# Substitutions in a nanobody against a Pseudomonadota protein

The target is a large polyvalent protein associated domain-containing protein from Pseudomonadota, and the sequence used may be one domain of it.

Target sequence: MATKHFTCAETAKLVRKALKESFPDIKFSVKSSNYSGEASIRLKWIDGPNFKQIKPISKCFKSSYFDGSIDYKGSIYHIMQGQIVRFGADFVLHHRDYSYAAIQKAIDAVYRRFESSFKSIGADKPTLSDYNSGSLWGIRLDGMHDPVHLQVDVFLMKHNDRLNFNKSITAASVIVTHDDGYSRTNGSGISAVPNDL

Starting nanobody (VHH): ELQLVESGGGLVQAGGSLTVSCAASGFKLRSYATGWSRQAPGKERELVAAIEDPGDTSYADTVKGRFTISRDNAKNTLYLQMNSLKPEDTAMYYCAKLDMWGPAESDYWGQGTQVTVSG

The site on the target spans strands carrying R42, K44, F91, L93, H94 and H95, and helices carrying F51, K55, K59, W137, D153 and M157. Loops contribute Y35, E38 and Y65. Numbering is sequential along each chain and follows no antibody scheme.

Every structure here, and every gain, loss or tie in binding, is a computed estimate rather than a measurement. Each step makes one or more substitutions in the best design so far and is compared with that design.

## Step 1: D99N

The binder bearing D99N is predicted to engage the target about as tightly as the starting design does. This CDR3 position hydrogen-bonds to target R42 through its backbone, and asparagine keeps that bond, which suggests that the side chain's charge matters little. The starting design stays.

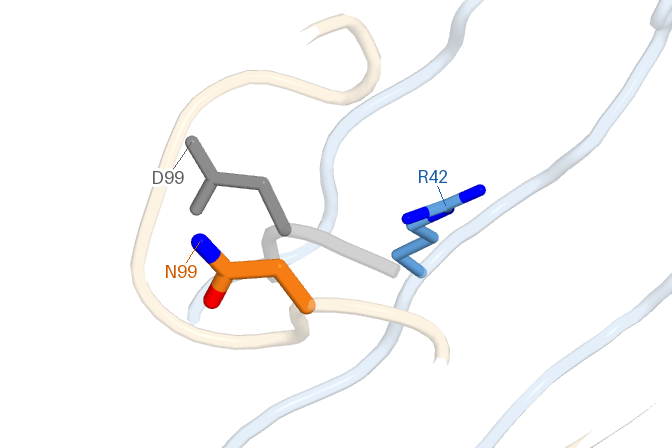
D99N beside target R42, with the old side chain in gray, the new one in orange and the target in blue. Each close-up shows one of several predicted models, with close polar atoms joined by dashes; only those that persist from model to model count as bonds in the text.

## Step 2: Y59N

The Y59N variant's engagement with the target likely remains steady. In CDR2, the tyrosine rests against target Y182, whereas the smaller asparagine only grazes target D90 and F91. The aromatic contact appears dispensable, but with no gain Y59 is kept.

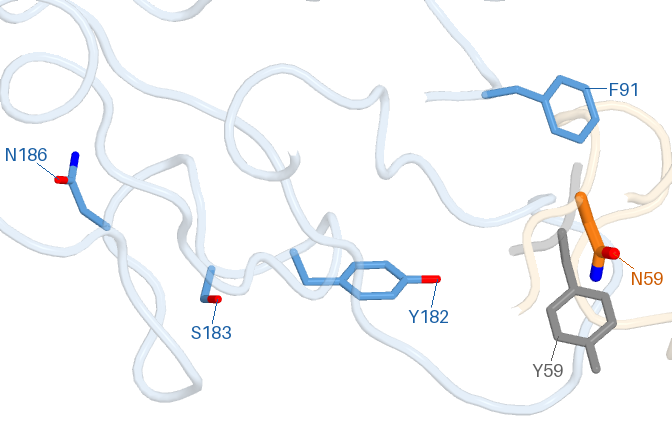
Y59N with target F91, Y182, S183 and N186.

## Step 3: P103L

Following P103L, the modelled complex is about equally stable. Neither proline nor leucine at this CDR3 position makes a lasting contact with the target, so the larger hydrophobic side chain probably has nothing to bury against. It is not carried forward.

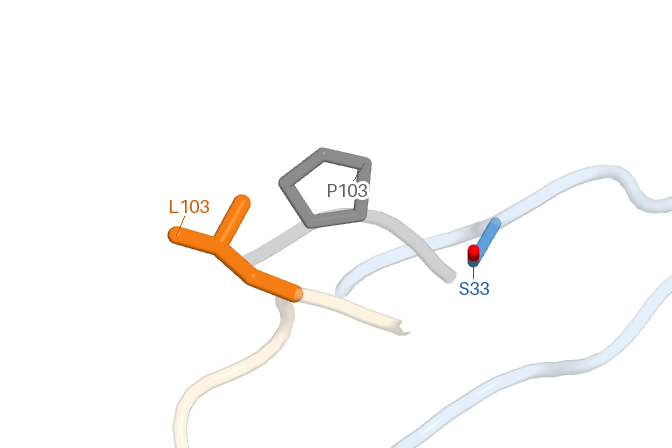
P103L with target S33.

## Step 4: D56Y

Following D56Y, the nanobody is predicted to bind more weakly. D56 in CDR2 forms a salt bridge with target K55, while the neutral tyrosine finds no consistent partner. The binder shifts on the target, and its D53 also loses a backbone hydrogen bond to that lysine. The aspartate seems to help position the loop, and it stays.

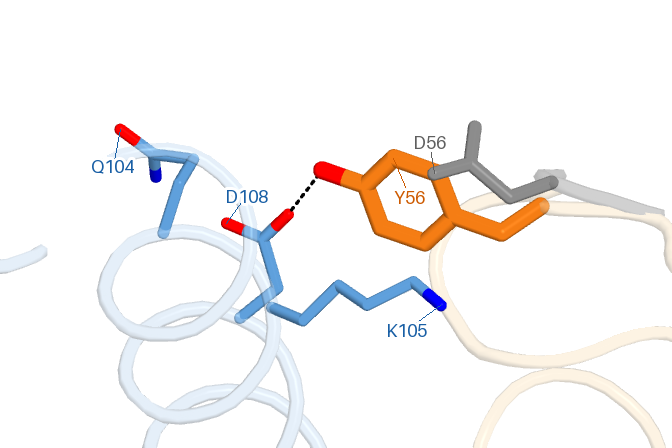
D56Y with target Q104, K105 and D108, the old binder laid onto the new pose.

## Step 5: D56F

The computed affinity of the D56F variant, set against the best design so far, comes out far behind. No reliable bound arrangement emerges, so there are no new contacts to read. Like tyrosine, phenylalanine cannot form the salt bridge to target K55, and lost charge, added bulk or both may explain the two results. D56 is retained.

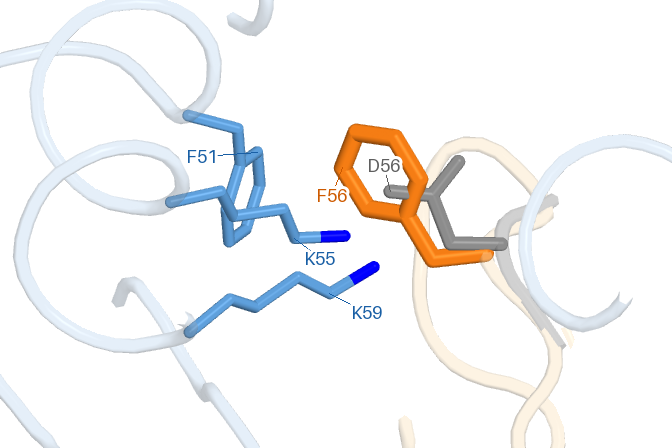
D56F laid onto the earlier design's pose, with target F51, K55 and K59.

## Step 6: D53Q/D99G

D53Q/D99G is likely beneficial for binding, and the pair is carried forward. In CDR2, D53 has a backbone hydrogen bond to target K55 and lies against target M157, while Q53 lies against target F51 instead. In CDR3, the backbone bond to target R42 dwindles to a slight touch with glycine. The longer, neutral glutamine may suit an aromatic neighbor, but neither substitution is tested alone.

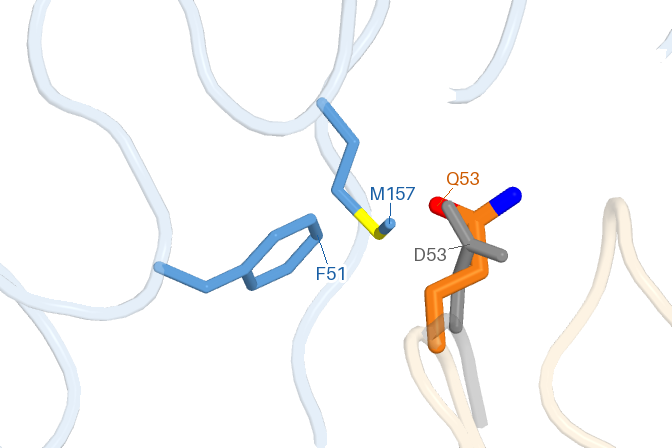
D53Q with target F51 and M157.

## Step 7: E52K

The binder bearing E52K is expected to engage the target far less tightly than the best design so far does. E52 in CDR2 forms a salt bridge with target K55, sits against target L93, and hydrogen-bonds to both the backbone and side chain of target H94. The variant cannot be placed with confidence, plausibly because lysine cannot accept those hydrogen bonds and brings a like charge toward target K55. E52 stays.

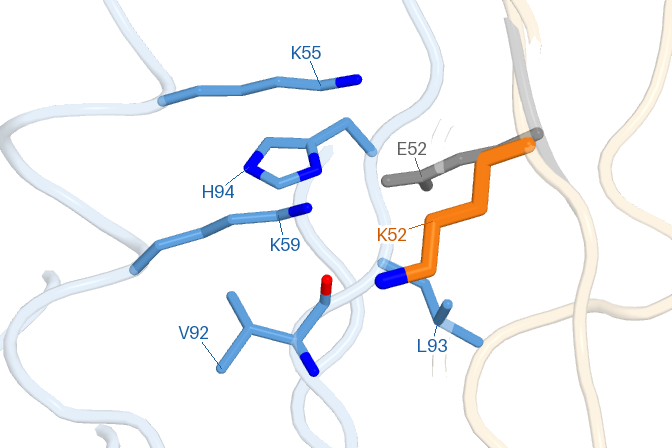
E52K laid onto the earlier design's pose, with target K55, K59, L93 and H94.

## Step 8: K28R/R30L

The K28R/R30L variant's engagement with the target likely intensifies, and it becomes the best design so far. Both positions are in CDR1. R28 leans on target W137 as the lysine did, while position 30 trades target W137 and L150 for D153 and M157. Binder E52 also gains a salt bridge with target K59. Arginine's flat, charged end suits a tryptophan ring, and leucine suits a methionine neighbor, so either substitution could contribute.

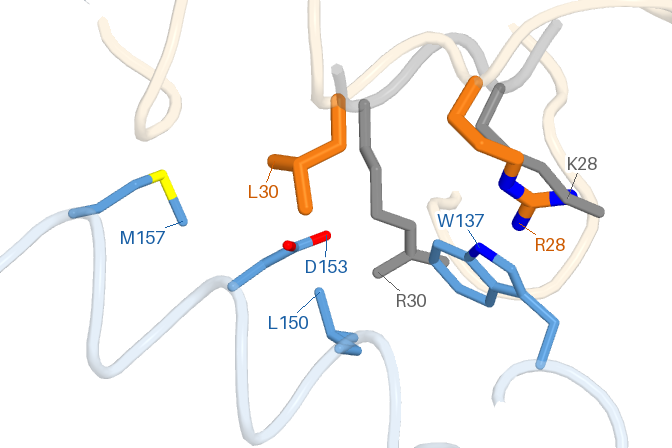
K28R and R30L with target W137, L150, D153 and M157.

## Step 9: Y32W/L98R

Following Y32W/L98R, the modelled complex is less stable. W32 in CDR1 keeps the tyrosine's contact with target H95. In CDR3, L98 only brushes target R42 and L93, whereas R98 forms a salt bridge with target E38 but comes close to the positive R42. Binder A50 loses its contact with target F91, and binder E52 its salt bridge with target K55. Repulsion and these losses may outweigh the new ion pair. Both substitutions are dropped.

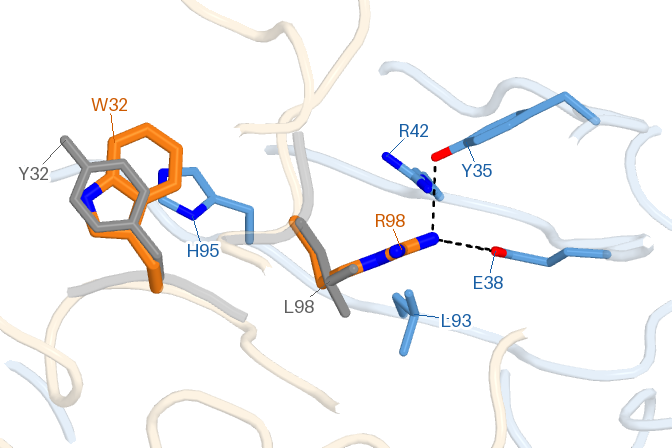
Y32W and L98R with target E38, R42, L93 and H95.

## Step 10: E52I/M100W

Following E52I/M100W, the nanobody is predicted to bind much more weakly, and no trustworthy complex is obtained. Isoleucine cannot reproduce the glutamate's salt bridges to target K55 and K59 or its hydrogen bonds to target H94. In CDR3, tryptophan may also crowd the spot where M100 meets target R42 and H95. The drop echoes E52K, though the two effects cannot be separated. Neither substitution is kept.

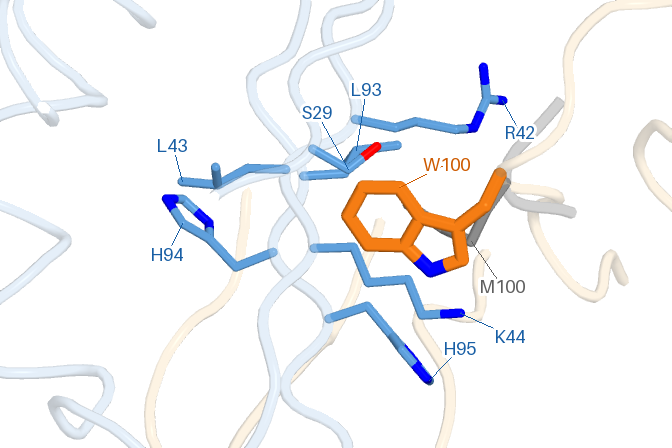
M100W with target R42, L43, K44 and H95.

## Step 11: E52L/W101M

The predicted affinity of E52L/W101M comes out behind that of the best design so far. L52 still touches target L93 and H94 but has none of the glutamate's polar bonds. In CDR3, W101 only skims target K31, whereas M101 settles against target K44. The binder shifts, and its Q53 gains a hydrogen bond to target H95. The lost carboxylate is a plausible cause, although W101M may share in the result. The pair is set aside.

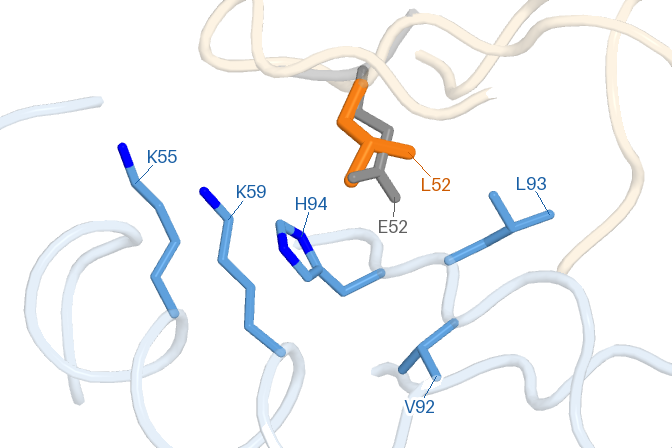
E52L with target K55, K59, L93 and H94.

## Step 12: Y32W/L98F

Y32W/L98F is likely neutral for binding and is not adopted. W32 again meets target H95, and F98 makes fuller contact with target L93 than leucine does, without evident benefit. This variant differs from that of step 9 only at position 98, which points to the arginine as the liability there.

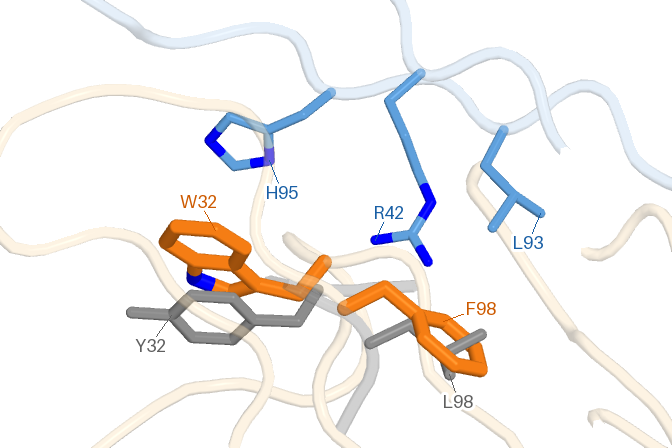
Y32W and L98F with target R42, L93 and H95.

## Step 13: P54D

The binder bearing P54D is predicted to engage the target far more tightly than the best design so far does. In CDR2, the aspartate preserves proline's contact with target F51 and adds a salt bridge to target K55. Target K59 switches partners from binder E52 to D56, and binder D107 comes to rest on target Y35. A third carboxylate near the two helix lysines probably improves the charge match at no cost in packing. P54D is carried forward.

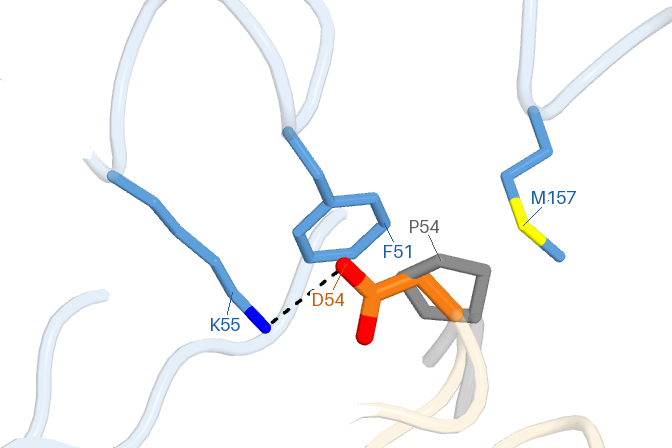
P54D with target F51, K55 and M157.

## Step 14: Y59L

The Y59L variant's engagement with the target likely holds steady. In this background, tyrosine and leucine alike make only glancing contact with target K62 and F91. Together with Y59N, this suggests a tolerant position at the edge of the interface. Y59 remains.

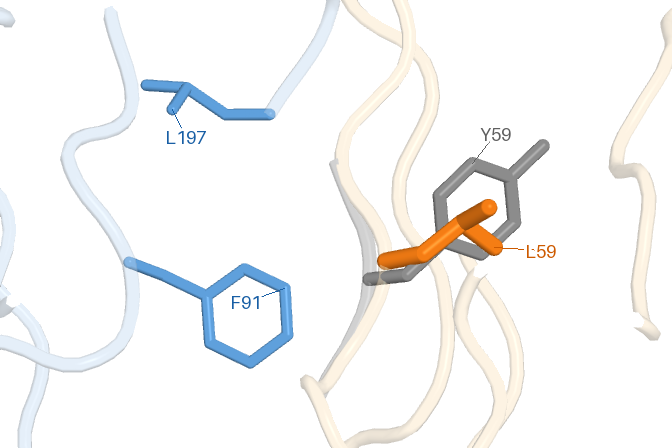
Y59L with target F91 and L197.

## Step 15: D54E/S58G

Following D54E/S58G, the computed complex is less stable. E54 keeps the contact with target F51 and the salt bridge to target K55, and now also lies along that lysine. Farther along CDR2, G58 gives up most of serine's contact with target F91. The longer acid may fit less well, or glycine may cost packing and loosen the backbone, but the contacts do not settle which. Both are dropped.

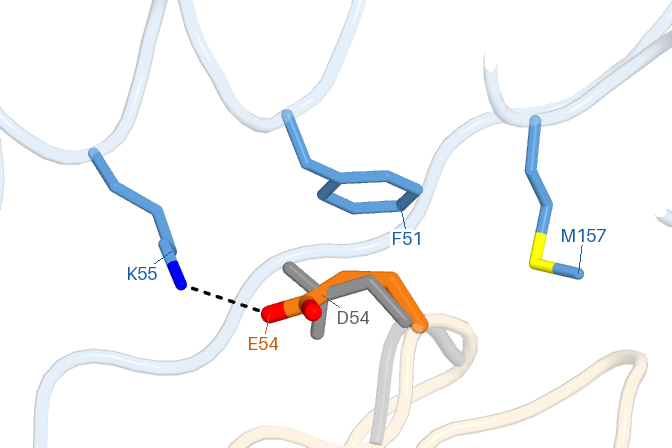
D54E with target F51, K55 and M157.

## Step 16: R28P/M100L

Following R28P/M100L, the nanobody is expected to bind about as strongly as before. P28 retains little of arginine's contact with target W137. L100 keeps methionine's contacts with target K44 and H95 but loses those with R42 and L43. The contacts do not explain why this thinner packing costs so little. The pair is not adopted.

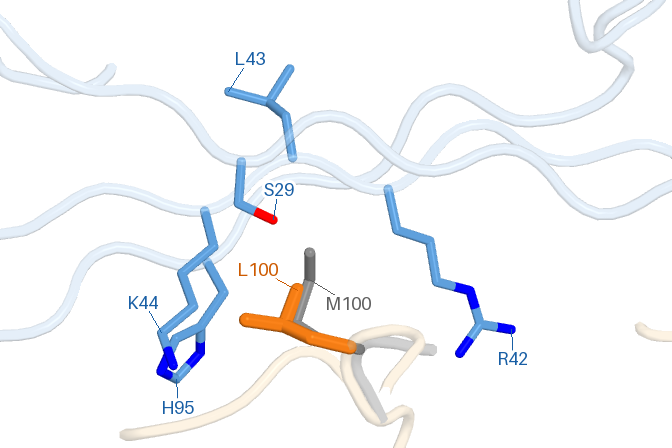
M100L with target R42, L43, K44 and H95.

## Step 17: G99R

The predicted affinity of G99R comes out about even with that of the best design so far. The backbone hydrogen bond to target R42 persists, and the arginine side chain adds no contact of its own. As with D99N, the position seems to act through its main chain. G99 stays.

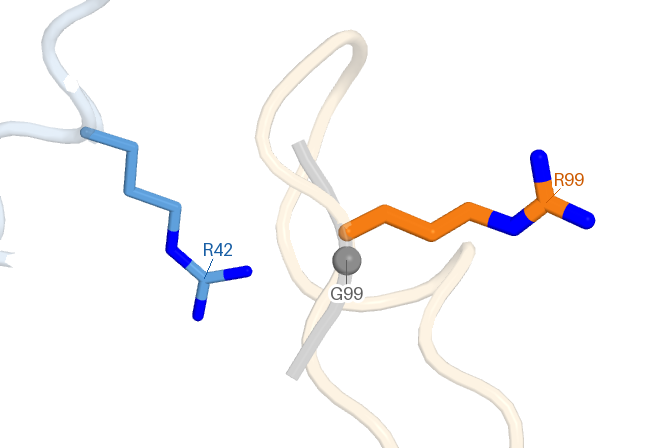
G99R with target R42.

## The resulting design: K28R/R30L/D53Q/P54D/D99G

The best design overall is the one from step 13. It is predicted to bind far better than the start, and its interface is modelled with confidence.

Final sequence: ELQLVESGGGLVQAGGSLTVSCAASGFRLLSYATGWSRQAPGKERELVAAIEQDGDTSYADTVKGRFTISRDNAKNTLYLQMNSLKPEDTAMYYCAKLGMWGPAESDYWGQGTQVTVSG

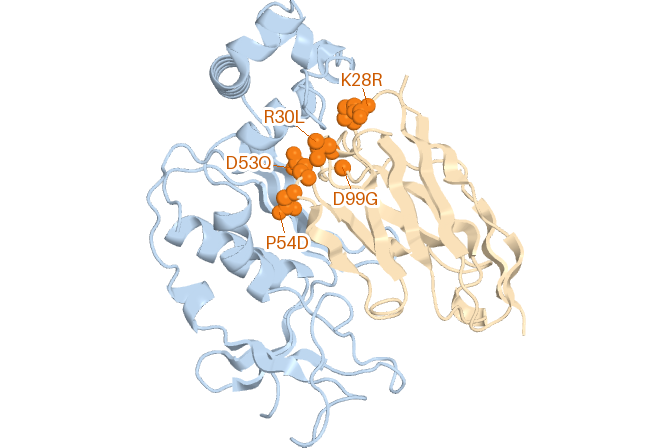
The final complex, with the target in pale blue, the binder in pale orange and the side chains that differ from the start as orange spheres.

## What this target wants from a binder

Above all, the predictions favor an acidic CDR2 facing target K55 and K59, with glutamate at binder position 52, which also hydrogen-bonds to target H94, and aspartates at 54 and 56.

Around that center, binder Q53 lies against target F51 and H95, and binder L47, A50 and S58 cover target F91. CDR1 offers R28 and L30 to the helical surface around target W137 and D153. In CDR3, a flexible hydrophobic residue at 100 lies across the strands, and D107 pairs with target R42. Binder Q53, G99, R28 and L30 are favored only as members of pairs, while positions 59, 99 and 103 tolerate the alternatives tried.

The predictions disfavor replacing binder E52 with a positive residue or, in the pairs tried, a hydrophobic one. They also disfavor aromatic rings at 56, the D54E/S58G combination, and arginine at 98, where leucine or phenylalanine is a better neighbor for target R42 and L93.